Researcher: One leucine on a target helix catches my eye, because so much of the nanobody crowds around it. The target is UPF0102 protein C4562_06755 from an Actinomycetota bacterium, possibly one domain of it. Its sequence is: MINKELGKQGEAMACLLLKRQGFSILCRNYANRIGEIDVIAKKGNTLVFCEVKTRNNTNYGQPFEAVSSHKQKTINRLALMFLQRHPELLDYEIRFDVVSILFNGKKHNIFHIENAF
The starting nanobody, numbered straight along the chain rather than by an antibody scheme, is: DVQLVESGGGLVNPGGSLRLSCAASGRTFSDLSMGWFRQAPGKEREFVVAIDRDGNTFDAVSLEGRFTISRDNAKNTVYLQINSLRPEDTAVYYCASNRRRHPVLGAIPGALDYWGQGTLVTVSS

In silico complex, binder last:
Amino acid sequence: MINKELGKQGEAMACLLLKRQGFSILCRNYANRIGEIDVIAKKGNTLVFCEVKTRNNTNYGQPFEAVSSHKQKTINRLALMFLQRHPELLDYEIRFDVVSILFNGKKHNIFHIENAF
Amino acid sequence: DVQLVESGGGLVNPGGSLRLSCAASGRTFSDLSMGWFRQAPGKEREFVVAIDRDGNTFDAVSLEGRFTISRDNAKNTVYLQINSLRPEDTAVYYCASNRRRHPVLGAIPGALDYWGQGTLVTVSS
Repeated sequence: MINKELGKQGEAMACLLLKRQGFSILCRNYANRIGEIDVIAKKGNTLVFCEVKTRNNTNYGQPFEAVSSHKQKTINRLALMFLQRHPELLDYEIRFDVVSILFNGKKHNIFHIENAF
Repeated sequence: DVQLVESGGGLVNPGGSLRLSCAASGRTFSDLSMGWFRQAPGKEREFVVAIDRDGNTFDAVSLEGRFTISRDNAKNTVYLQINSLRPEDTAVYYCASNRRRHPVLGAIPGALDYWGQGTLVTVSS
């Protein structure tokens, strides 16, 4: 399976996880020339900007890797751009989450880290 | 119910440095996210930098790190350190705040609940 297809599968799984938790998905792959936010979702008065990480590793441990400080800054800037076009969301509590998915053949493990950054 | 008072403005030479202060009173300061905006004559108010209650910061990319925010919860004060001052930094600088909000929201004037009256910084040409 090509890594690009694995990333798409992981993103779809992250969206399903968020929906099961009661979130509504507002946007997928919110992108411009500076970068991309994988998923934007809301539930109640909480707005989440979510980074989705996928790995396909049968012999490797499963450490949770932090989002780099550069990537965090990029996501923060993209979140600002999104919020500027959505004044109806300015009263929401905002949160930056990570969903990590480790594929091992036909099995997978999903890890959802709230307030990752 | 929160009052913000800026101080430290004045006339400075190009290339100089200046520290602005914003004293907060009223509500519990430690729950506030704080930020700085500026408004040059004839221009719209622009975001400079914000800090949340935990010390995480968010700054305007166009200012290229010349502006540093810090906070002292014991003194209910935030500071703005301005380095390498240029004539285009001449503006009224405003302190602003919202309650318990991520610093990204501090960059959006409509998300801010409290504003100070401003302090003038003039950089001689």
Which leucine is it, and what surrounds it?

Modeller: It is the target's Leu80. Four nanobody residues pack against it: Phe58 from CDR2, and Val104, Ala107 and Ile108 from CDR3. Phe58 and Val104 also reach the target's Asn76, and Phe58 touches its Arg77, as does the framework residue Val61. Further along, His102 and Leu105 in CDR3 meet the target's Ile94, and His102 also meets Phe96. So the site is a greasy patch with polar edges. Both the structures and the rankings are computed: a prediction model's confidence in the interface stands in for binding, and nothing here is measured at the bench.

Researcher: Start with the smallest of those four. What does the mutation A107W do?

Modeller: In the parent sequence, Ala107 sits in CDR3 and lays its small methyl group against the target's Leu80. The A107W mutant ranks far worse, so the parent sequence stays. The model no longer finds a placement it trusts, which leaves no new contacts to interpret. Tryptophan's bulk is probably too much for the space alanine fills.

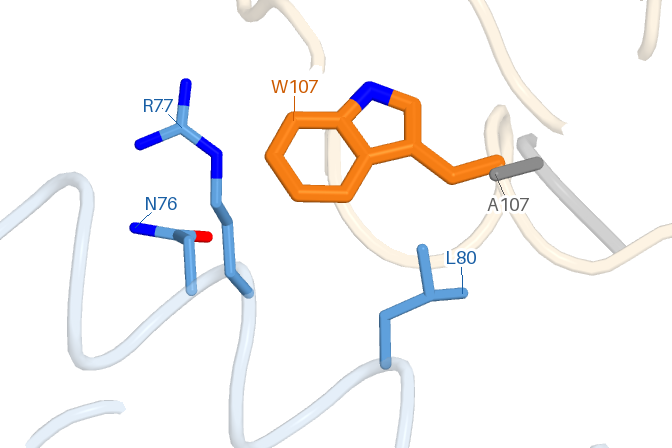
Close-up of A107W beside the target's Asn76, Arg77 and Leu80, with the old side chain in gray, the new one in orange and the target's residues in blue. Here and below, any dashes link polar atoms that lie close in one sampled model; the text counts only contacts that most of the models share.

Researcher: And V104T, also in CDR3?

Modeller: Val104 packs against Asn76 and Leu80 of the target. The mutation is predicted to be highly damaging, and the parent sequence is unchanged. Again the nanobody has no reliable position on the target. Threonine is close to valine in size but brings a hydroxyl, so the likely problem is polarity facing a greasy surface.

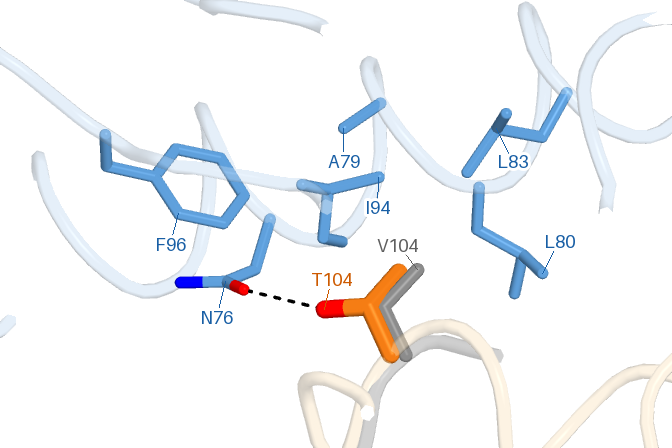
Close-up of V104T near the target's Asn76, Leu80, Leu83, Ile94 and Phe96.

Researcher: Back to position 107, with a gentler change in size: A107V.

Modeller: The starting point is the same, with Ala107 against the target's Leu80. This mutant is much less likely to bind, by the model, and the parent sequence carries on as it is. The predicted complex loses its definition here too. Valine is only modestly larger than alanine and just as greasy, so I infer that room, not polarity, is the limit at this position.

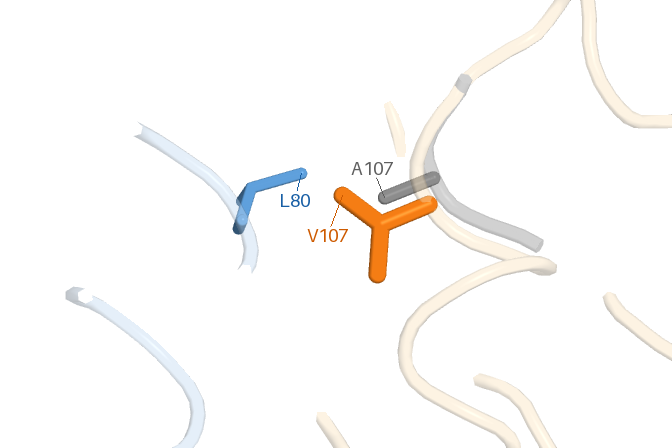
Close-up of A107V facing the target's Leu80.

Researcher: Now CDR2. What about F58T?

Modeller: Phe58 spreads its ring over the target's Asn76, Arg77 and Leu80. Replacing it with threonine is expected to reduce affinity severely, so the parent sequence keeps its phenylalanine. The model can't settle on how the two proteins meet. A plausible reason is the loss of a broad aromatic surface, which the small, partly polar threonine can't replace.

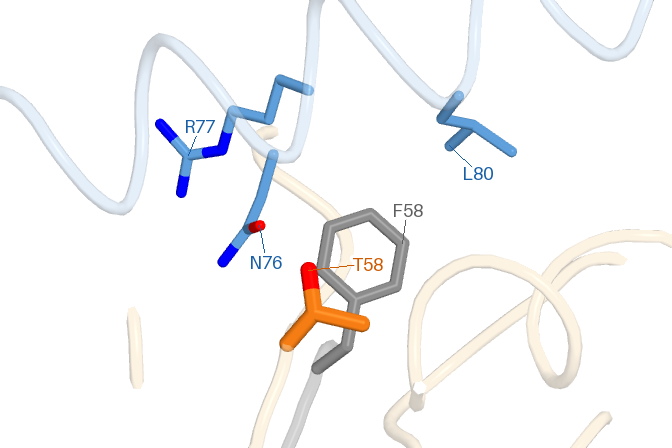
Close-up of F58T with the target's Asn76, Arg77 and Leu80.

Researcher: Arg101 isn't among the contacts you listed. What happens with R101I?

Modeller: Arg101 is in CDR3 and has no steady contact with the target in the parent sequence. Even so, the R101I mutant falls far down the ranking and isn't carried forward. The modelled interface becomes unreliable as a whole. No lost contact explains this. One possibility is that a greasy side chain is unwelcome at a spot where a polar one sat.

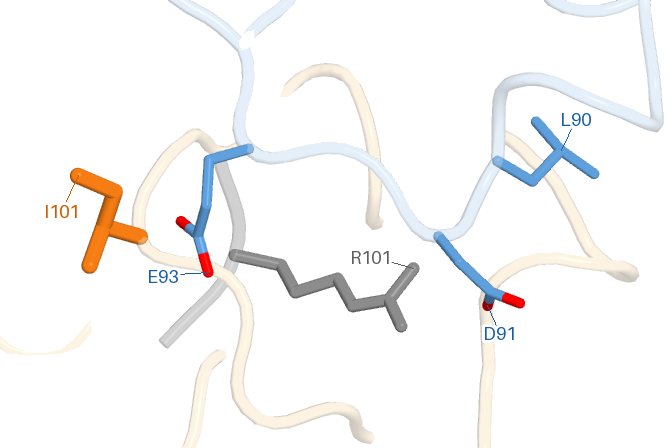
Close-up of R101I near the target's Leu90, Asp91 and Glu93.

Researcher: Return to Phe58, but keep the ring this time: F58Y.

Modeller: The old residue is again the phenylalanine that covers Asn76, Arg77 and Leu80 of the target. F58Y is predicted to impair binding badly, and the parent sequence remains in place. No trustworthy arrangement comes out of the model. Tyrosine keeps the aromatic ring and adds a hydroxyl, so the added polarity is the natural suspect, though the contacts can't confirm it.

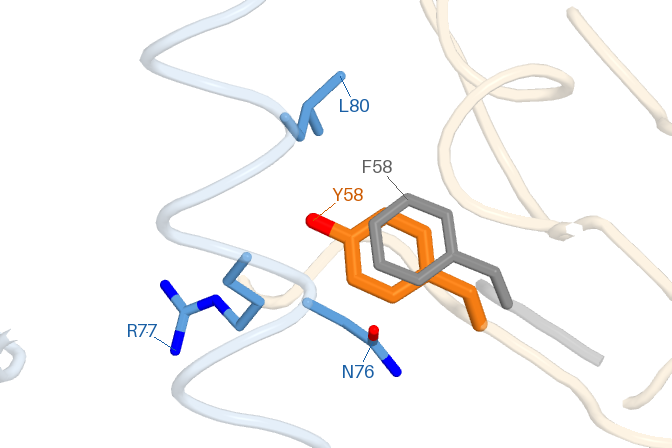
Close-up of F58Y with the target's Asn76, Arg77 and Leu80.

Researcher: Then R101Q, at the position that touches nothing?

Modeller: Arg101 still has no steady target contact to lose. The mutation is predicted to be advantageous, and R101Q joins the parent sequence. Gln101 makes no steady contact either. The gains lie elsewhere: the side chain of the nanobody's Arg100 now hydrogen-bonds to the backbone of the target's Tyr92, and Val104 also packs on Ile94. Glutamine is polar but uncharged, so perhaps this spot favors polarity without needing the charge.

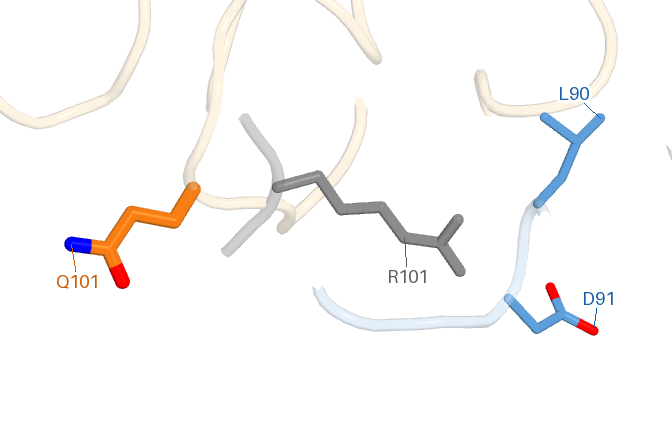
Close-up of R101Q near the target's Leu90 and Asp91.

Researcher: That brings in its neighbor. What does R100K do?

Modeller: In the new parent sequence, the side chain of Arg100 in CDR3 hydrogen-bonds to the backbone of the target's Leu90, Asp91 and Tyr92, and it packs on Asp91. The lysine mutant ranks worse, though not drastically so, and arginine stays. Lys100 still packs on Asp91, but the hydrogen bonds are gone. Both side chains are positively charged, so charge alone seems not to be enough. Arginine offers more hydrogen-bonding groups.

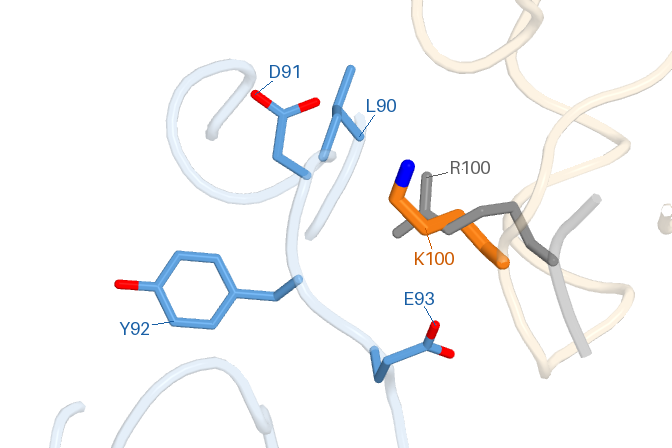
Close-up of R100K with the target's Leu90, Asp91, Tyr92 and Glu93.

Researcher: What if Val104 loses its side chain altogether, with V104G?

Modeller: Val104 now packs on three target residues: Asn76, Leu80 and Ile94. Removing that side chain makes the nanobody far less likely to bind, by the model, and the parent sequence is kept. The complex is no longer placed with any certainty. Glycine leaves nothing to fill the greasy contact, and its added backbone flexibility may hurt as well.

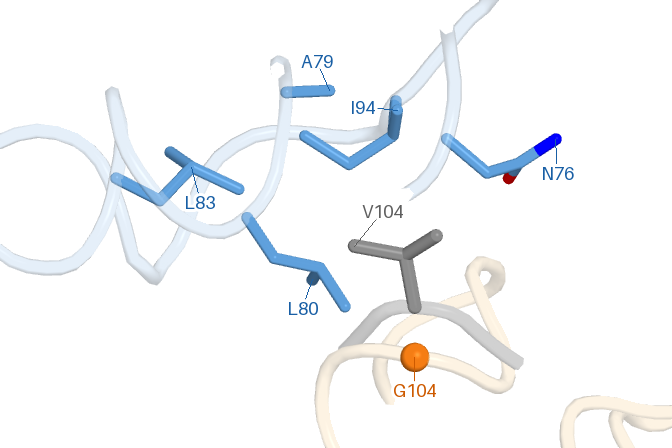
Close-up of V104G near the target's Asn76, Leu80, Leu83 and Ile94.

Researcher: V104T was tested in the starting sequence. Does it behave differently now that Gln101 is present?

Modeller: The valine it replaces has the additional contact with Ile94, besides Asn76 and Leu80. The answer doesn't change: V104T ranks far worse, and Val104 stays in the parent sequence. Once more the model offers no dependable interface. The same inference holds in both backgrounds, that a hydroxyl suits this greasy surface poorly.

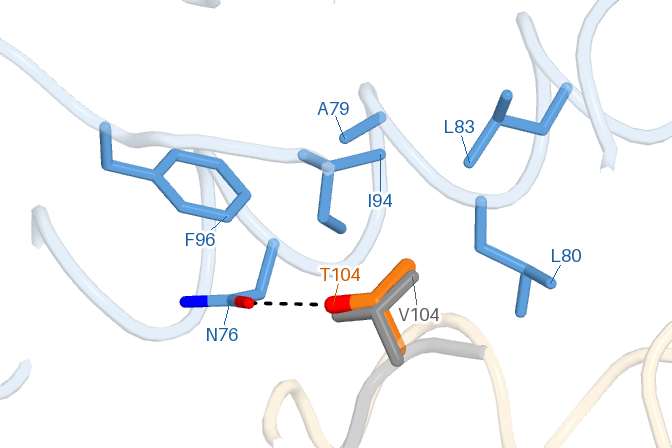
Close-up of V104T in the parent sequence carrying R101Q, near the target's Asn76, Leu80, Ile94 and Phe96.

Researcher: Further along CDR3, what about L112R?

Modeller: Leu112 has no steady contact with the target. The mutation is nevertheless expected to reduce affinity by a wide margin, and the parent sequence doesn't take it up. The predicted pairing falls apart. Contacts can't account for this, since there were none here. Putting a large charged side chain where a greasy one sat may upset the loop itself.

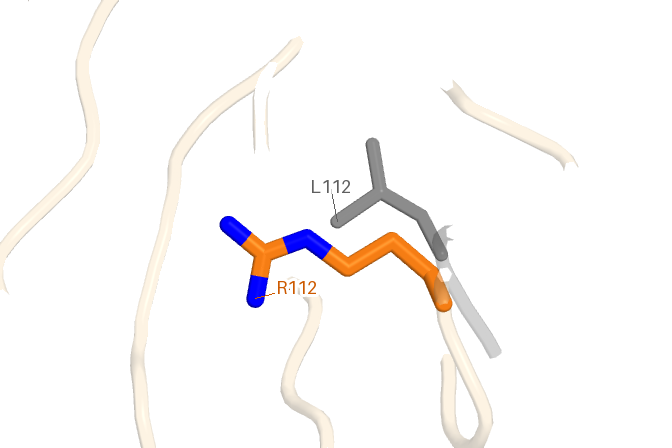
Close-up of L112R, where no target residue is close enough to be drawn.

Researcher: Over to CDR2 again, with N56K.

Modeller: Asn56 makes no steady contact with the target in the parent sequence. The N56K mutant ranks better and becomes the new parent sequence, alongside R101Q. Lys56 packs on the target's Phe117. Two contacts also appear in CDR3: the backbone of Gln101 hydrogen-bonds to Glu93, and the side chain of His102 hydrogen-bonds to the backbone of Phe117. Lysine's longer side chain probably lets it reach a ring that asparagine doesn't.

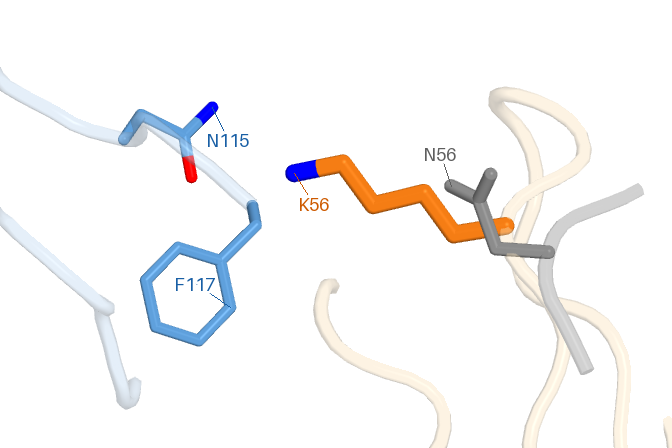
Close-up of N56K with the target's Asn115 and Phe117.

Researcher: Position 107 has seen tryptophan and valine. How does A107I fare in this background?

Modeller: Ala107 still rests on the target's Leu80. A107I is predicted to be strongly damaging, so alanine remains in the parent sequence. As with the other two replacements, the model can't commit to a binding arrangement. Isoleucine is greasy but larger than alanine, which again points to a lack of space.

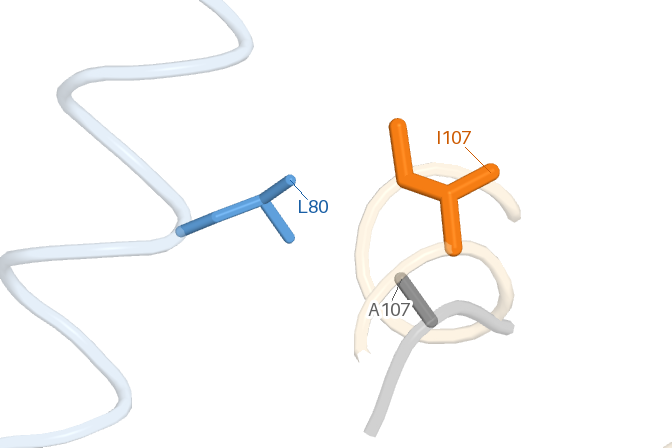
Close-up of A107I facing the target's Leu80.

Researcher: And A111L, near the end of CDR3?

Modeller: Ala111 has no steady contact with the target. The mutation is predicted to improve binding, and A111L is carried forward with R101Q and N56K. The new contacts are less clear than the ranking. Leu111 only grazes the target's Leu90, while the nanobody's Ile108 stops packing on Leu83 and Leu90. Counting contacts would not predict a gain, so the reason stays open.

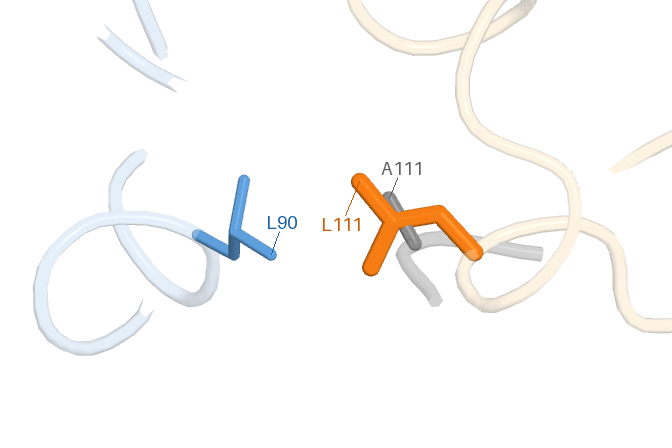
Close-up of A111L near the target's Leu90.

Researcher: Arg100 has been tried as lysine. What about removing the charge, with R100M?

Modeller: In the current parent sequence, Arg100 packs on the target's Glu93 and forms a salt bridge with it, and its side chain hydrogen-bonds to the backbone of Leu90 and Tyr92. R100M ranks far worse, and the arginine is retained. Met100 has no steady contact with the target, and the backbone hydrogen bond from Gln101 to Glu93 disappears too. Methionine is uncharged, so it can't pair with the acidic Glu93, which probably explains much of the loss.

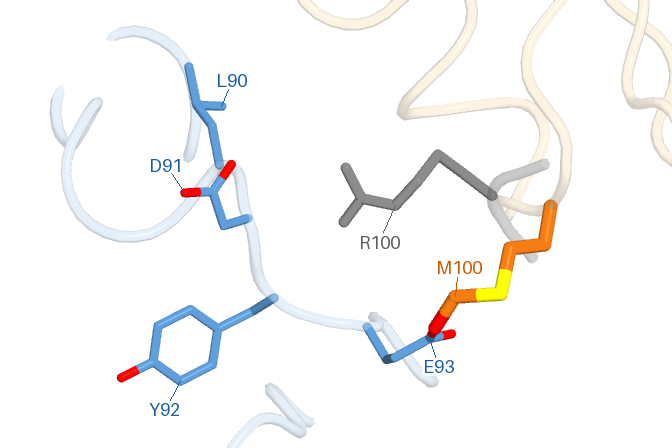
Close-up of R100M with the target's Leu90, Asp91, Tyr92 and Glu93.

Researcher: Reverse the charge at position 56, then: K56E.

Modeller: Lys56 packs on the target's Phe117. With glutamate there, the mutant is predicted to bind far less well, and the parent sequence keeps its lysine. Glu56 makes no steady contact. Ile108 does regain its packing on Leu83 and Leu90, but that evidently doesn't compensate in the ranking. Losing the Phe117 contact is one likely cause, and the switch to a negative charge may be another.

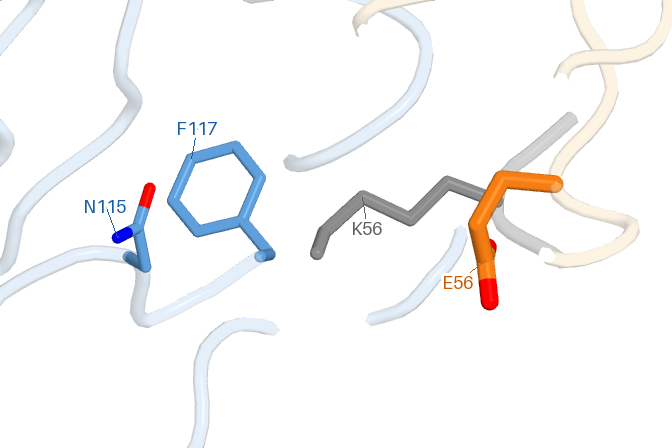
Close-up of K56E with the target's Asn115 and Phe117.

Researcher: What about His102, as H102F?

Modeller: His102 packs on the target's Ile94 and Phe96, and its side chain hydrogen-bonds to the backbone of Phe117. The phenylalanine mutant is expected to have greatly reduced affinity, and histidine stays in the parent sequence. The model gives no interface worth reading in detail. Phenylalanine is aromatic too but can't form that hydrogen bond, so the polar side of histidine probably matters.

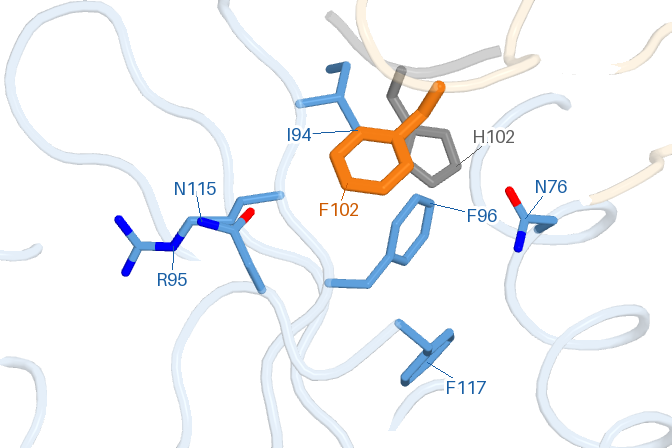
Close-up of H102F with the target's Ile94, Phe96, Asn115 and Phe117.

Researcher: And K56N, which puts the original asparagine back?

Modeller: The lysine being replaced is the one that packs on Phe117. K56N ranks worse, by a plain margin rather than a large one, and the parent sequence keeps Lys56. Asn56 has no steady contact with the target, although Ile108 packs on Leu83 again. This supports the same inference as before: the longer lysine side chain earns its place by reaching Phe117.

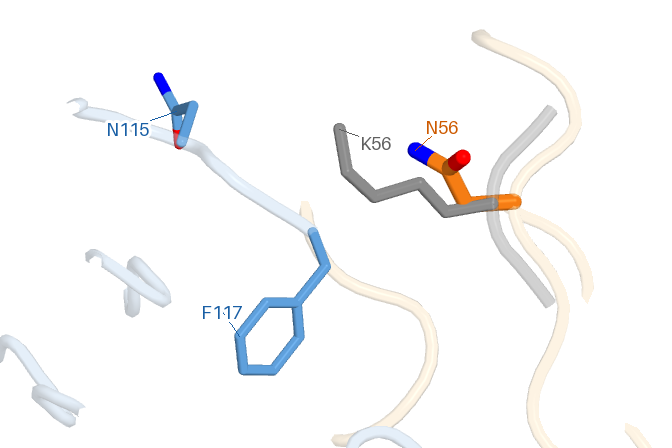
Close-up of K56N with the target's Asn115 and Phe117.

Researcher: So where does the parent sequence end up?

Modeller: It carries three mutations, N56K, R101Q and A111L, and it ranks far better than the starting nanobody. This is the best design overall: DVQLVESGGGLVNPGGSLRLSCAASGRTFSDLSMGWFRQAPGKEREFVVAIDRDGKTFDAVSLEGRFTISRDNAKNTVYLQINSLRPEDTAVYYCASNRRQHPVLGAIPGLLDYWGQGTLVTVSS

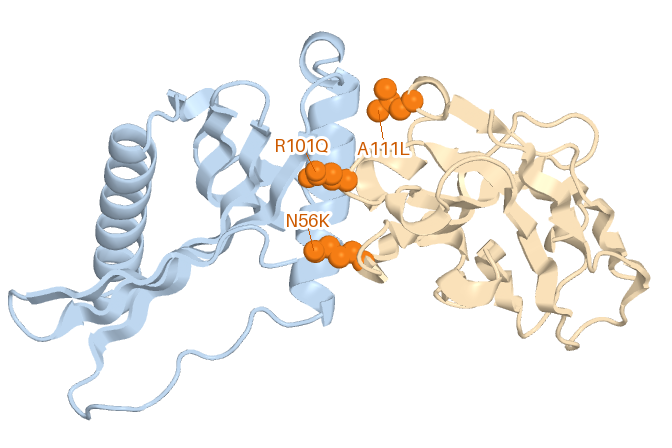
The whole final complex, with the target in pale blue, the nanobody in pale orange and the side chains that differ from the start as orange spheres.

Researcher: What does this target want from a binder, then?

Modeller: The predictions favor a greasy center with polar contacts around it. Against Leu80 and its neighbors, they favor phenylalanine at position 58, where neither a small side chain nor tyrosine's hydroxyl is tolerated. Position 104 wants valine: threonine and glycine both fail. Position 107 wants alanine, since every larger side chain tried there ranks far worse.

Around that center, position 100 favors arginine, which pairs with Glu93 and hydrogen-bonds to the nearby backbone. Lysine is a partial substitute and methionine a poor one. Histidine at 102 combines packing on Ile94 and Phe96 with a hydrogen bond to the backbone of Phe117. Lysine at 56 reaches the Phe117 side chain, and an acidic residue there is best avoided.

Researcher: And the positions that don't touch the target much?

Modeller: They still matter. Position 101 favors glutamine over arginine and rejects isoleucine, position 111 gains from leucine, and position 112 rejects arginine, but the contacts explain these results poorly. Asp59, which forms a salt bridge with the target's Arg77 in the final model, is untested, as are Val61, Leu105 and Ile108, so their importance is only suggested by their contacts. Whether any of these nanobodies really binds remains unknown.